# Designing a minibinder for a Knr4/Smi1-like protein

The target is a Knr4/Smi1-like domain-containing protein from Alphaproteobacteria.

Target sequence: MTEAMWEAYIGEDLPAPGDTDRARIERAVGARLPDDYWALVVAHQGQTLGSDPIAVPEQGEVDFGVLLLALSPATAGDDASYCVERCLENLQDYYPAGLLPFADDTGGNYWAFDFRRDSNQPEVVFIDHEIEGGEGVTPVASDFAGFQAKWAGMTA

Starting binder sequence: GEEPSEGDPRYIDRKIRIVRRLKWVLARGREAVLRFLQQVTPNNLEIVLGYPELEEEYRRRARELIPEKRAQRRSRARARARAA

This is the structural model for those sequences.
Amino acid sequence: MTEAMWEAYIGEDLPAPGDTDRARIERAVGARLPDDYWALVVAHQGQTLGSDPIAVPEQGEVDFGVLLLALSPATAGDDASYCVERCLENLQDYYPAGLLPFADDTGGNYWAFDFRRDSNQPEVVFIDHEIEGGEGVTPVASDFAGFQAKWAGMTA
Amino acid sequence: GEEPSEGDPRYIDRKIRIVRRLKWVLARGREAVLRFLQQVTPNNLEIVLGYPELEEEYRRRARELIPEKRAQRRSRARARARAA
Repeated sequence: MTEAMWEAYIGEDLPAPGDTDRARIERAVGARLPDDYWALVVAHQGQTLGSDPIAVPEQGEVDFGVLLLALSPATAGDDASYCVERCLENLQDYYPAGLLPFADDTGGNYWAFDFRRDSNQPEVVFIDHEIEGGEGVTPVASDFAGFQAKWAGMTA
Repeated sequence: GEEPSEGDPRYIDRKIRIVRRLKWVLARGREAVLRFLQQVTPNNLEIVLGYPELEEEYRRRARELIPEKRAQRRSRARARARAA
């Protein structure tokens, strides 16, 4: 609670995601979600983070945007454009399979899990919406804990 | 490739999220506005320009603070496209 400065942003009146939501997303990507991510999204979906910008190789400093909703688009209603699965649907024809967005930045790009090398320990990548295909995908951290250390660097 | 058209679901959803962020930033004050403007990409400029109060501020900041960042993104995009 005290290490990251999570702020309400969208979806305050929406239900927290549950086991059915986790299973649905895992089926959509064909892999297990990291448990530390799942704990975070249960607590903070739809929230924004007031941390320092995250350094991305060759991209520079990029703000963390919103932790995407782990709810179905139907449940999310007017916030459906923030759903993990909606974002995945928008990406899937333009980027390699095995990427799952879990957050955006403030410019409509994504932070995503990359299950392609090890589906049991996905890397974290940045997806640039202006550059399609694998060239638009930049490695950021070797796992979700490593990614969290970047935004929580003052406390890590 | 070509930039997504206004009918593309990717563009529509991105526009919704960017407009929501801009409205949120405008409610928080000048420092938040300036930081948001530093992150605006060329493809998102048209969305920002729909808010005239910010357009003049964006043009001033873009000339001073983010032209290198924007040029860097364009150079990288061109290089990646040629390599593919």

Every structure and outcome described here is computed, and none rests on measurement.

## Helix 4 and the core of helix 1

The starting binder serves as the reference, against which each candidate is judged. The first substitution is Arg80Tyr, in helix 4, where the arginine forms a salt bridge with the target's Glu58 and rests against Ile131 and Glu135. Arg80Tyr is predicted to have little effect on binding. The tyrosine finds no lasting contact, suggesting that the arginine's interactions contribute little.

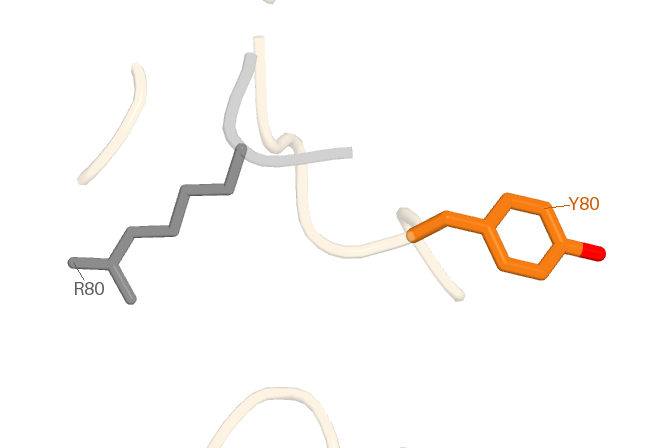
Arg80Tyr, with the old binder overlaid on the new pose and no target residue near enough to draw; in close-ups, old side chains are gray, new ones orange and target residues blue. Throughout, dashed lines are the polar contacts of just the one model drawn; a bond that most other predictions lack is treated as absent in the text.

Asp13Gln alters a helix 1 residue that lies against the target's Ser81 and Arg86, forms a salt bridge with Arg86 and hydrogen-bonds to Asn90. Judged against the reference, this candidate's modelled hold is looser. Gln13 keeps the Ser81 and Asn90 contacts but leaves Arg86, and binder Arg21 loses its hydrogen bond to target Tyr9. Giving up both charge pairing and packing at Arg86, with little in return, may be the cost.

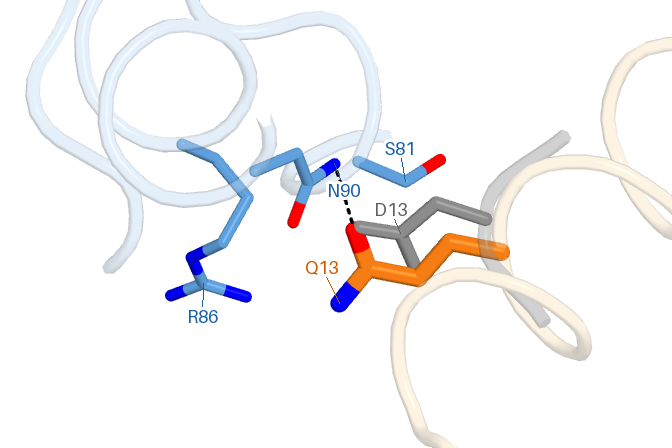
Asp13Gln beside target Ser81, Arg86 and Asn90.

Arg10Met, a turn earlier, replaces a side chain that packs against the target's Asn90 and Tyr94 and pairs with Glu132. The candidate is expected to bind about as tightly as the reference. Methionine forfeits the salt bridge but adds packing with target Leu91 and His129, while binder Asp8 gains a hydrogen bond to Tyr94. Packing seems able to stand in for charge here.

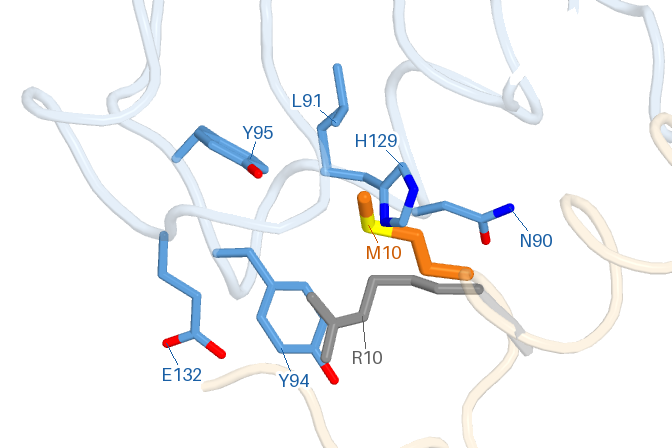
Arg10Met among target Asn90, Leu91, Tyr94, Tyr95, His129 and Glu132.

Arg80Glu reverses the charge of the residue that meets the target's Glu58, Ile131 and Glu135. Predicted binding holds steady. Glu80 has no persistent partner, and tolerance of an acid in this acidic neighborhood suggests that the position is peripheral.

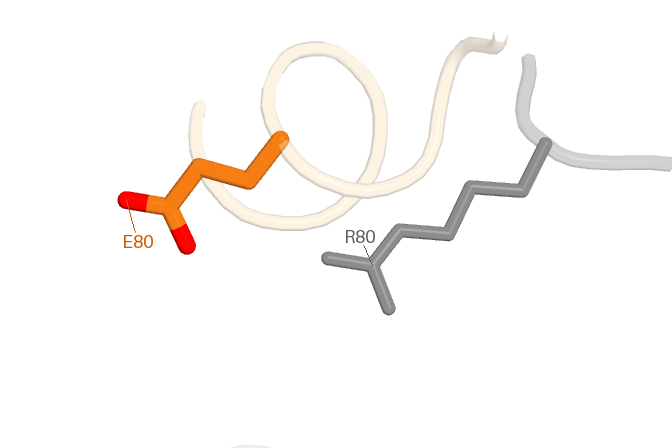
Arg80Glu, with the old binder overlaid on the new pose and no target residue near enough to draw.

Arg17Glu makes the same reversal in helix 1. Arg17 packs against the target's Ser81, Tyr82 and Tyr110, forms a salt bridge with Asp104, and hydrogen-bonds to Tyr110 and the Ser81 backbone. The computed verdict is strongly destabilizing for binding. No reliable pose emerges, so new contacts cannot be assigned. A shorter, negative side chain would plausibly repel Asp104 and could not donate arginine's hydrogen bonds.

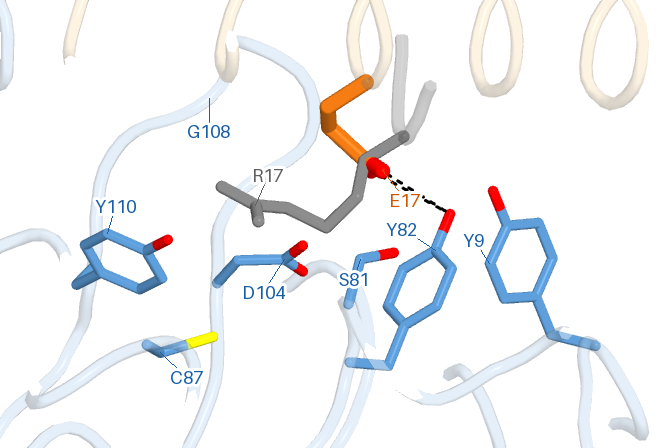
Arg17Glu with target Tyr9, Ser81, Tyr82, Cys87, Asp104, Gly108 and Tyr110.

Glu2Val/Asp13Glu changes a loop residue with no steady target contact and lengthens the aspartate that meets the target's Ser81, Arg86 and Asn90. The pair is predicted to weaken binding greatly. Val2 grazes target Glu130 and Glu132. Glu13 retains the packing and the Arg86 salt bridge but loses the Asn90 hydrogen bond, and binder Asn43 no longer packs against target Glu130. Neither substitution can be blamed alone, although keeping the charge at position 13 is evidently no guarantee.

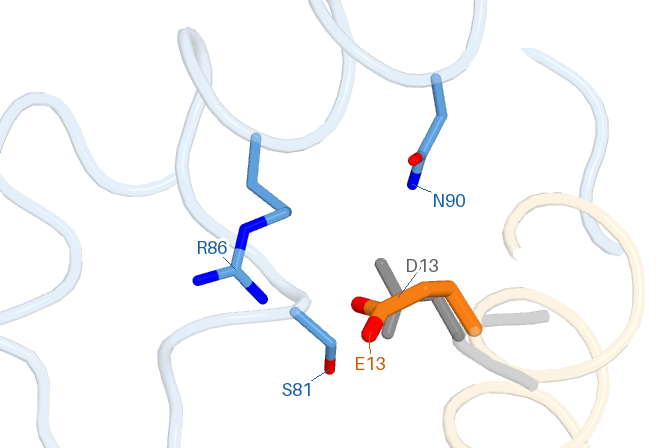
Asp13Glu beside target Ser81, Arg86 and Asn90.

Arg20Pro replaces a helix 1 residue that lies on the target's Tyr9 and Ile10 and hydrogen-bonds to the Tyr9 backbone. Against the reference, the predicted hold is looser. Pro20 only brushes Tyr9, and binder residues 10, 13 and 14 each lose some packing. Proline lacks both arginine's reach and the backbone NH that a helix needs, so it may disturb the neighboring turns too.

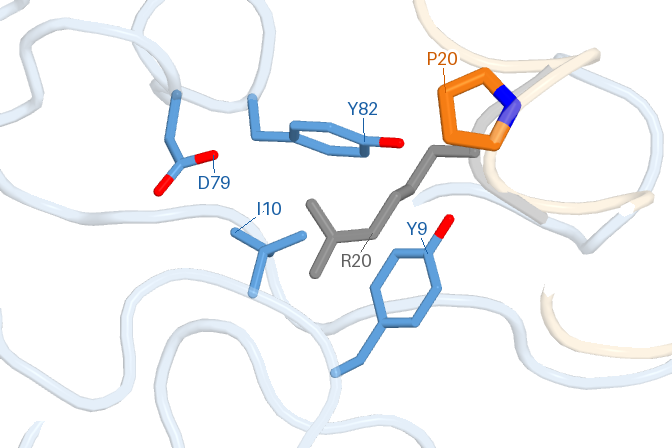
Arg20Pro with target Tyr9, Ile10, Asp79 and Tyr82.

## The ends of helix 1 and the flanking helices

Arg10Met/Arg76Lys again changes the arginine beside the target's Asn90, Tyr94 and Glu132. It also changes a helix 4 residue that packs against target Glu58 and Gln59 and hydrogen-bonds to the Glu58 backbone. Modelled binding is on a par with the reference. Met10 rests on Asn90, Tyr94 and His129, while Lys76 makes no stable contact. Since Arg10Met alone is also neutral, the Arg76 contacts appear dispensable.

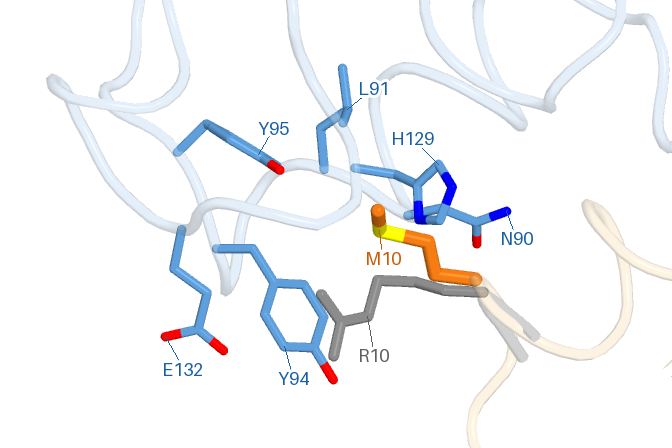
Arg10Met among target Asn90, Leu91, Tyr94, Tyr95, His129 and Glu132.

Pro9Val/Ile16Val alters two helix 1 residues at the margin of the interface: Pro9 skims the target's Asn90, and Ile16 skims Ser81 and Tyr82. Here predicted binding deteriorates. Val9 lightly touches Arg86 and Asn90, and Val16 packs against Ser81, so the contacts do not explain the decline. Valine's modest helix propensity could matter, but the two effects cannot be separated.

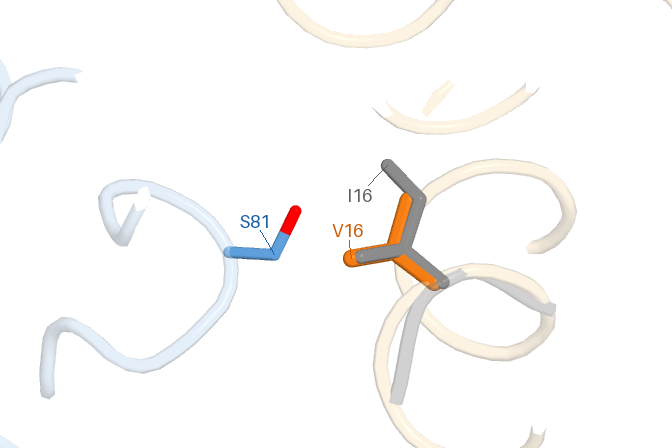
Ile16Val beside target Ser81.

Arg35Tyr, in helix 2, replaces a residue that packs against the target's Pro53 and forms a salt bridge with Asp63. The computed verdict is destabilizing for binding. Tyr35 lies against both residues but cannot supply a positive charge, which suggests that ring packing is a poor substitute for the ion pair with Asp63.

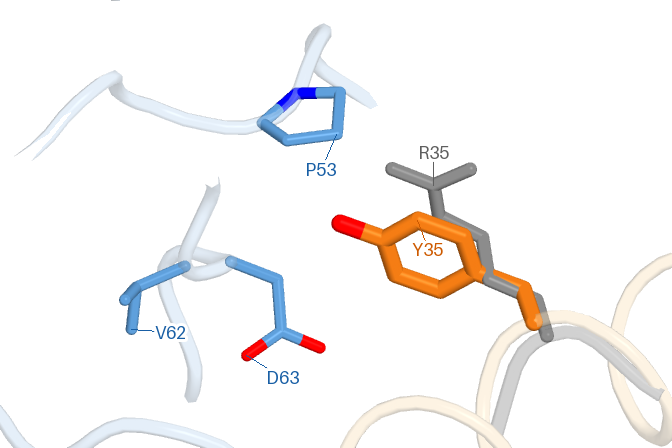
Arg35Tyr with target Pro53, Val62 and Asp63.

Ala77Trp puts a large ring in helix 4, where alanine only just reaches the target's Ile131. It is predicted to leave binding essentially unchanged. Trp77 settles on no target residue, so its extra surface apparently goes unused.

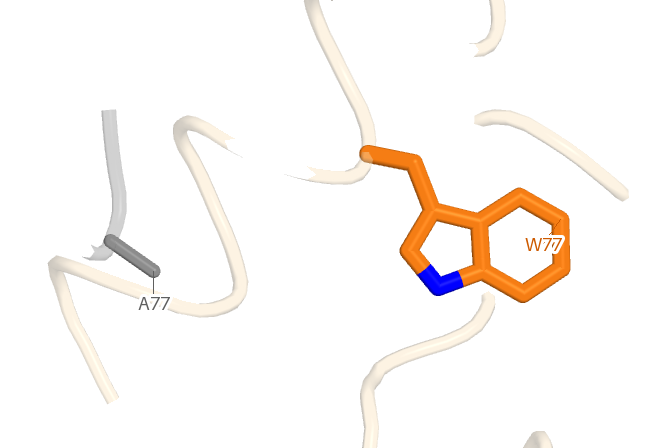
Ala77Trp, with the old binder overlaid on the new pose and no target residue near enough to draw.

Arg10Tyr/Arg73Lys changes the arginine that meets the target's Asn90, Tyr94 and Glu132, along with a helix 4 arginine in glancing contact with Gln59 and Asp128. The modelled hold is neither firmer nor looser than that of the reference. Tyr10 packs against target Asn90, Tyr94 and Tyr95, and Lys73 has no regular partner. Binder residues 8, 9 and 11 gain contacts, while Asp13 and Arg17 lose some. This again fits a site where packing can replace the charge of Arg10.

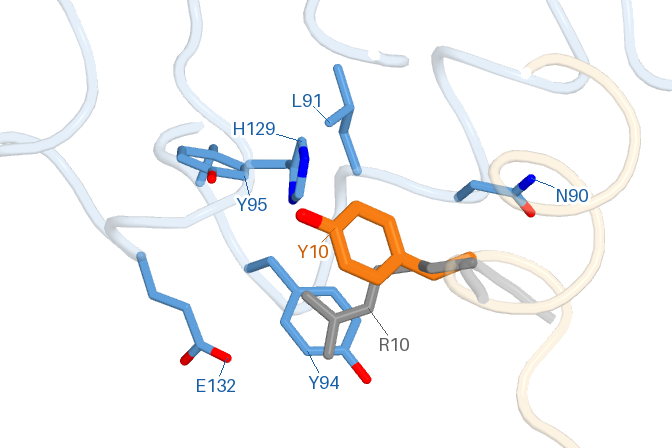
Arg10Tyr among target Asn90, Leu91, Tyr94, Tyr95, His129 and Glu132.

Asp13Trp exchanges the small acid beside the target's Ser81, Arg86 and Asn90 for a bulky aromatic. The candidate is expected to bind about as well as the reference. Trp13 packs against Ser81 and Arg86 without aspartate's polar bonds, and binder Arg17 loses its salt bridge to target Asp104. Meanwhile, binder Thr41 and Asn44 gain hydrogen bonds to target His129. These gains and the ring's packing may offset the losses; neither salt bridge appears indispensable by itself.

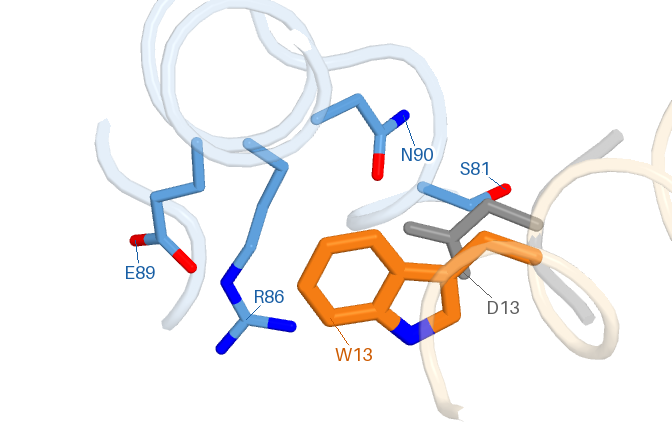
Asp13Trp with target Ser81, Arg86, Glu89 and Asn90.

## The amino terminus and the surface around target Glu130

Glu2Ser changes a residue in the binder's opening loop that has no steady contact with the target. Predicted binding improves greatly, and this candidate becomes the reference. Ser2 has no steady contact either. Elsewhere, binder Gln39 gains a hydrogen bond to the backbone of target Asp63, and binder Thr41 now packs against and hydrogen-bonds to target His129. Any effect seems indirect, and the contacts do not show how position 2 would cause it.

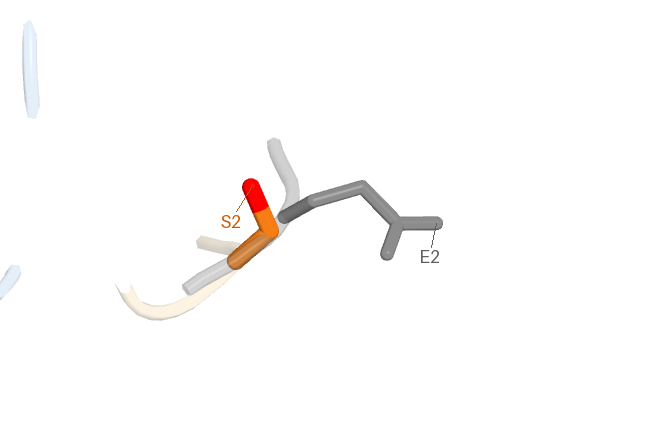
Glu2Ser, with no target residue near enough to draw.

Val40Ala/Arg73Tyr is built on this new reference. Val40, in the loop after helix 2, grazes the target's Thr106 and Gly107, while Arg73 now packs against Glu130 and forms a salt bridge with it. The computed verdict is stabilizing for binding, so both substitutions join Ser2 in the reference. Ala40 makes no lasting contact. Tyr73 hydrogen-bonds to target Gln59 and Asp128 and packs against Asp128, Glu130 and Ile131, and the backbone of binder Gly1 also bonds to Glu130. A ring with a polar tip plausibly suits this mixed surface, though the comparison cannot divide the credit between the substitutions.

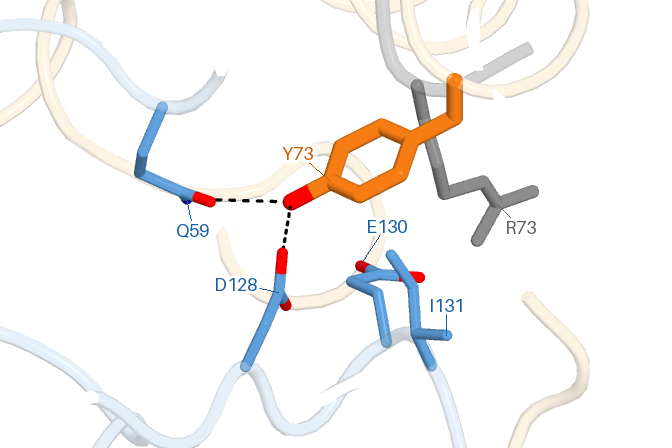
Arg73Tyr among target Gln59, Asp128, Glu130 and Ile131.

Tyr73Phe removes only the hydroxyl from the residue that bonds to the target's Gln59 and Asp128 and lies against Glu130 and Ile131. The substitution is predicted to weaken binding. Phe73 keeps only the Ile131 packing, and binder Gly1 and Asn44 lose their hydrogen bonds to target Glu130 and His129, respectively. The hydroxyl probably holds the ring in place, and perhaps steadies the surrounding interface as well.

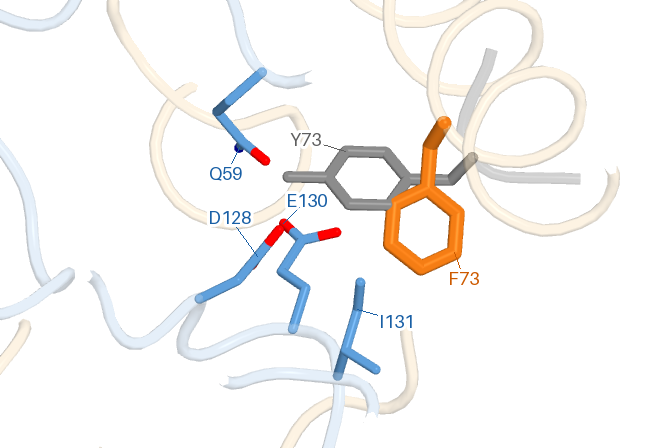
Tyr73Phe among target Gln59, Asp128, Glu130 and Ile131.

Ser2Glu restores the original residue at a position where serine has no steady partner. Judged against the reference, the modelled hold is about the same. Glu2 also stays free of the target, while binder Gly1 gains a backbone-to-backbone hydrogen bond with target Glu130. The earlier benefit of serine therefore appears to depend on context and is no evidence of a general need to remove this charge. The reference keeps Ser2.

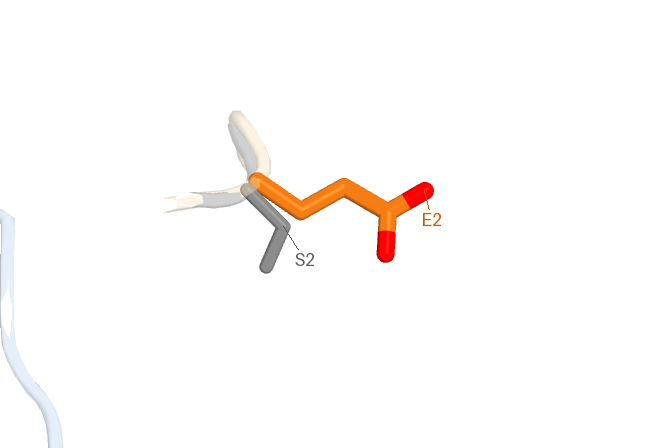
Ser2Glu, with no target residue near enough to draw.

Asp13Tyr/Phe36Ile replaces the aspartate that meets the target's Ser81, Arg86 and Asn90, together with a helix 2 ring that rests on Thr106. The candidate is expected to bind more loosely than the reference. Tyr13 packs against the same residues as aspartate but lacks its polar bonds. Ile36 leaves Thr106 and merely brushes target Asp63, and binder Arg17 loses its hydrogen bond to target Tyr110. Either substitution could be responsible, since neither is tested alone.

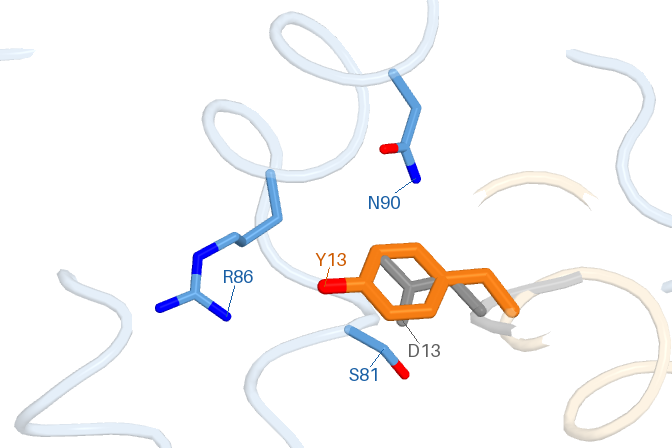
Asp13Tyr beside target Ser81, Arg86 and Asn90.

## What the target wants from a binder

The best design overall carries Glu2Ser/Val40Ala/Arg73Tyr. It is predicted to bind far better than the starting binder, and its interface is modelled with confidence.

Final binder sequence: GSEPSEGDPRYIDRKIRIVRRLKWVLARGREAVLRFLQQATPNNLEIVLGYPELEEEYRRRARELIPEKRAQYRSRARARARAA

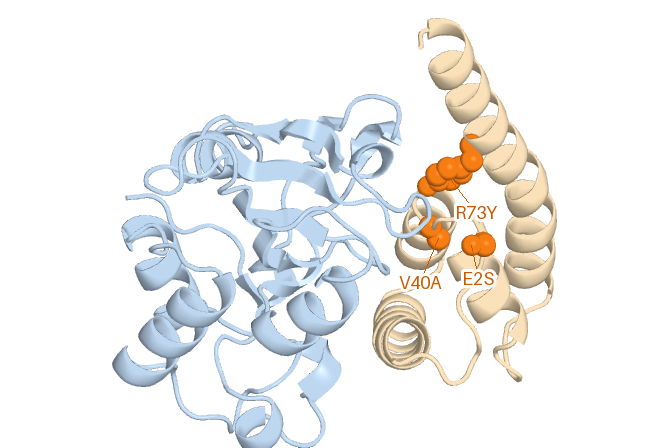
The whole final complex, with the target in pale blue, the binder in pale orange and the side chains that differ from the start as orange spheres.

The predictions favor an intact helix 1 that presents arginines to a surface of acids and tyrosines. Binder Arg17, at the target's Asp104, Tyr82 and Tyr110, is the clearest anchor, and Arg20 supplies reach toward Tyr9, Ile10 and Asp79. Binder Arg14, Ile18, Arg21, Trp24 and Arg28 also line this face, though their importance is untested. Aspartate remains a sound choice at position 13, opposite target Arg86, with tryptophan the only replacement tried that matches it. Position 10 accepts arginine, methionine or tyrosine, each able to pack against target Asn90 and Tyr94.

Beyond helix 1, the predictions favor a positive side chain at position 35 for target Asp63, and tyrosine at 73, with its hydroxyl directed at target Gln59 and Asp128. The polar binder residues Thr41, Asn43 and Asn44 engage target His129 and Glu130 in the model. Positions 76, 77 and 80 appear tolerant, and position 2 offers no simple rule.

The substitutions to avoid, on these predictions, are an acid at 17, proline at 20, glutamine at 13, tyrosine at 35 and phenylalanine at 73. Glu2Val/Asp13Glu, Pro9Val/Ile16Val and Asp13Tyr/Phe36Ile are disfavored as pairs, with the responsible member of each unknown.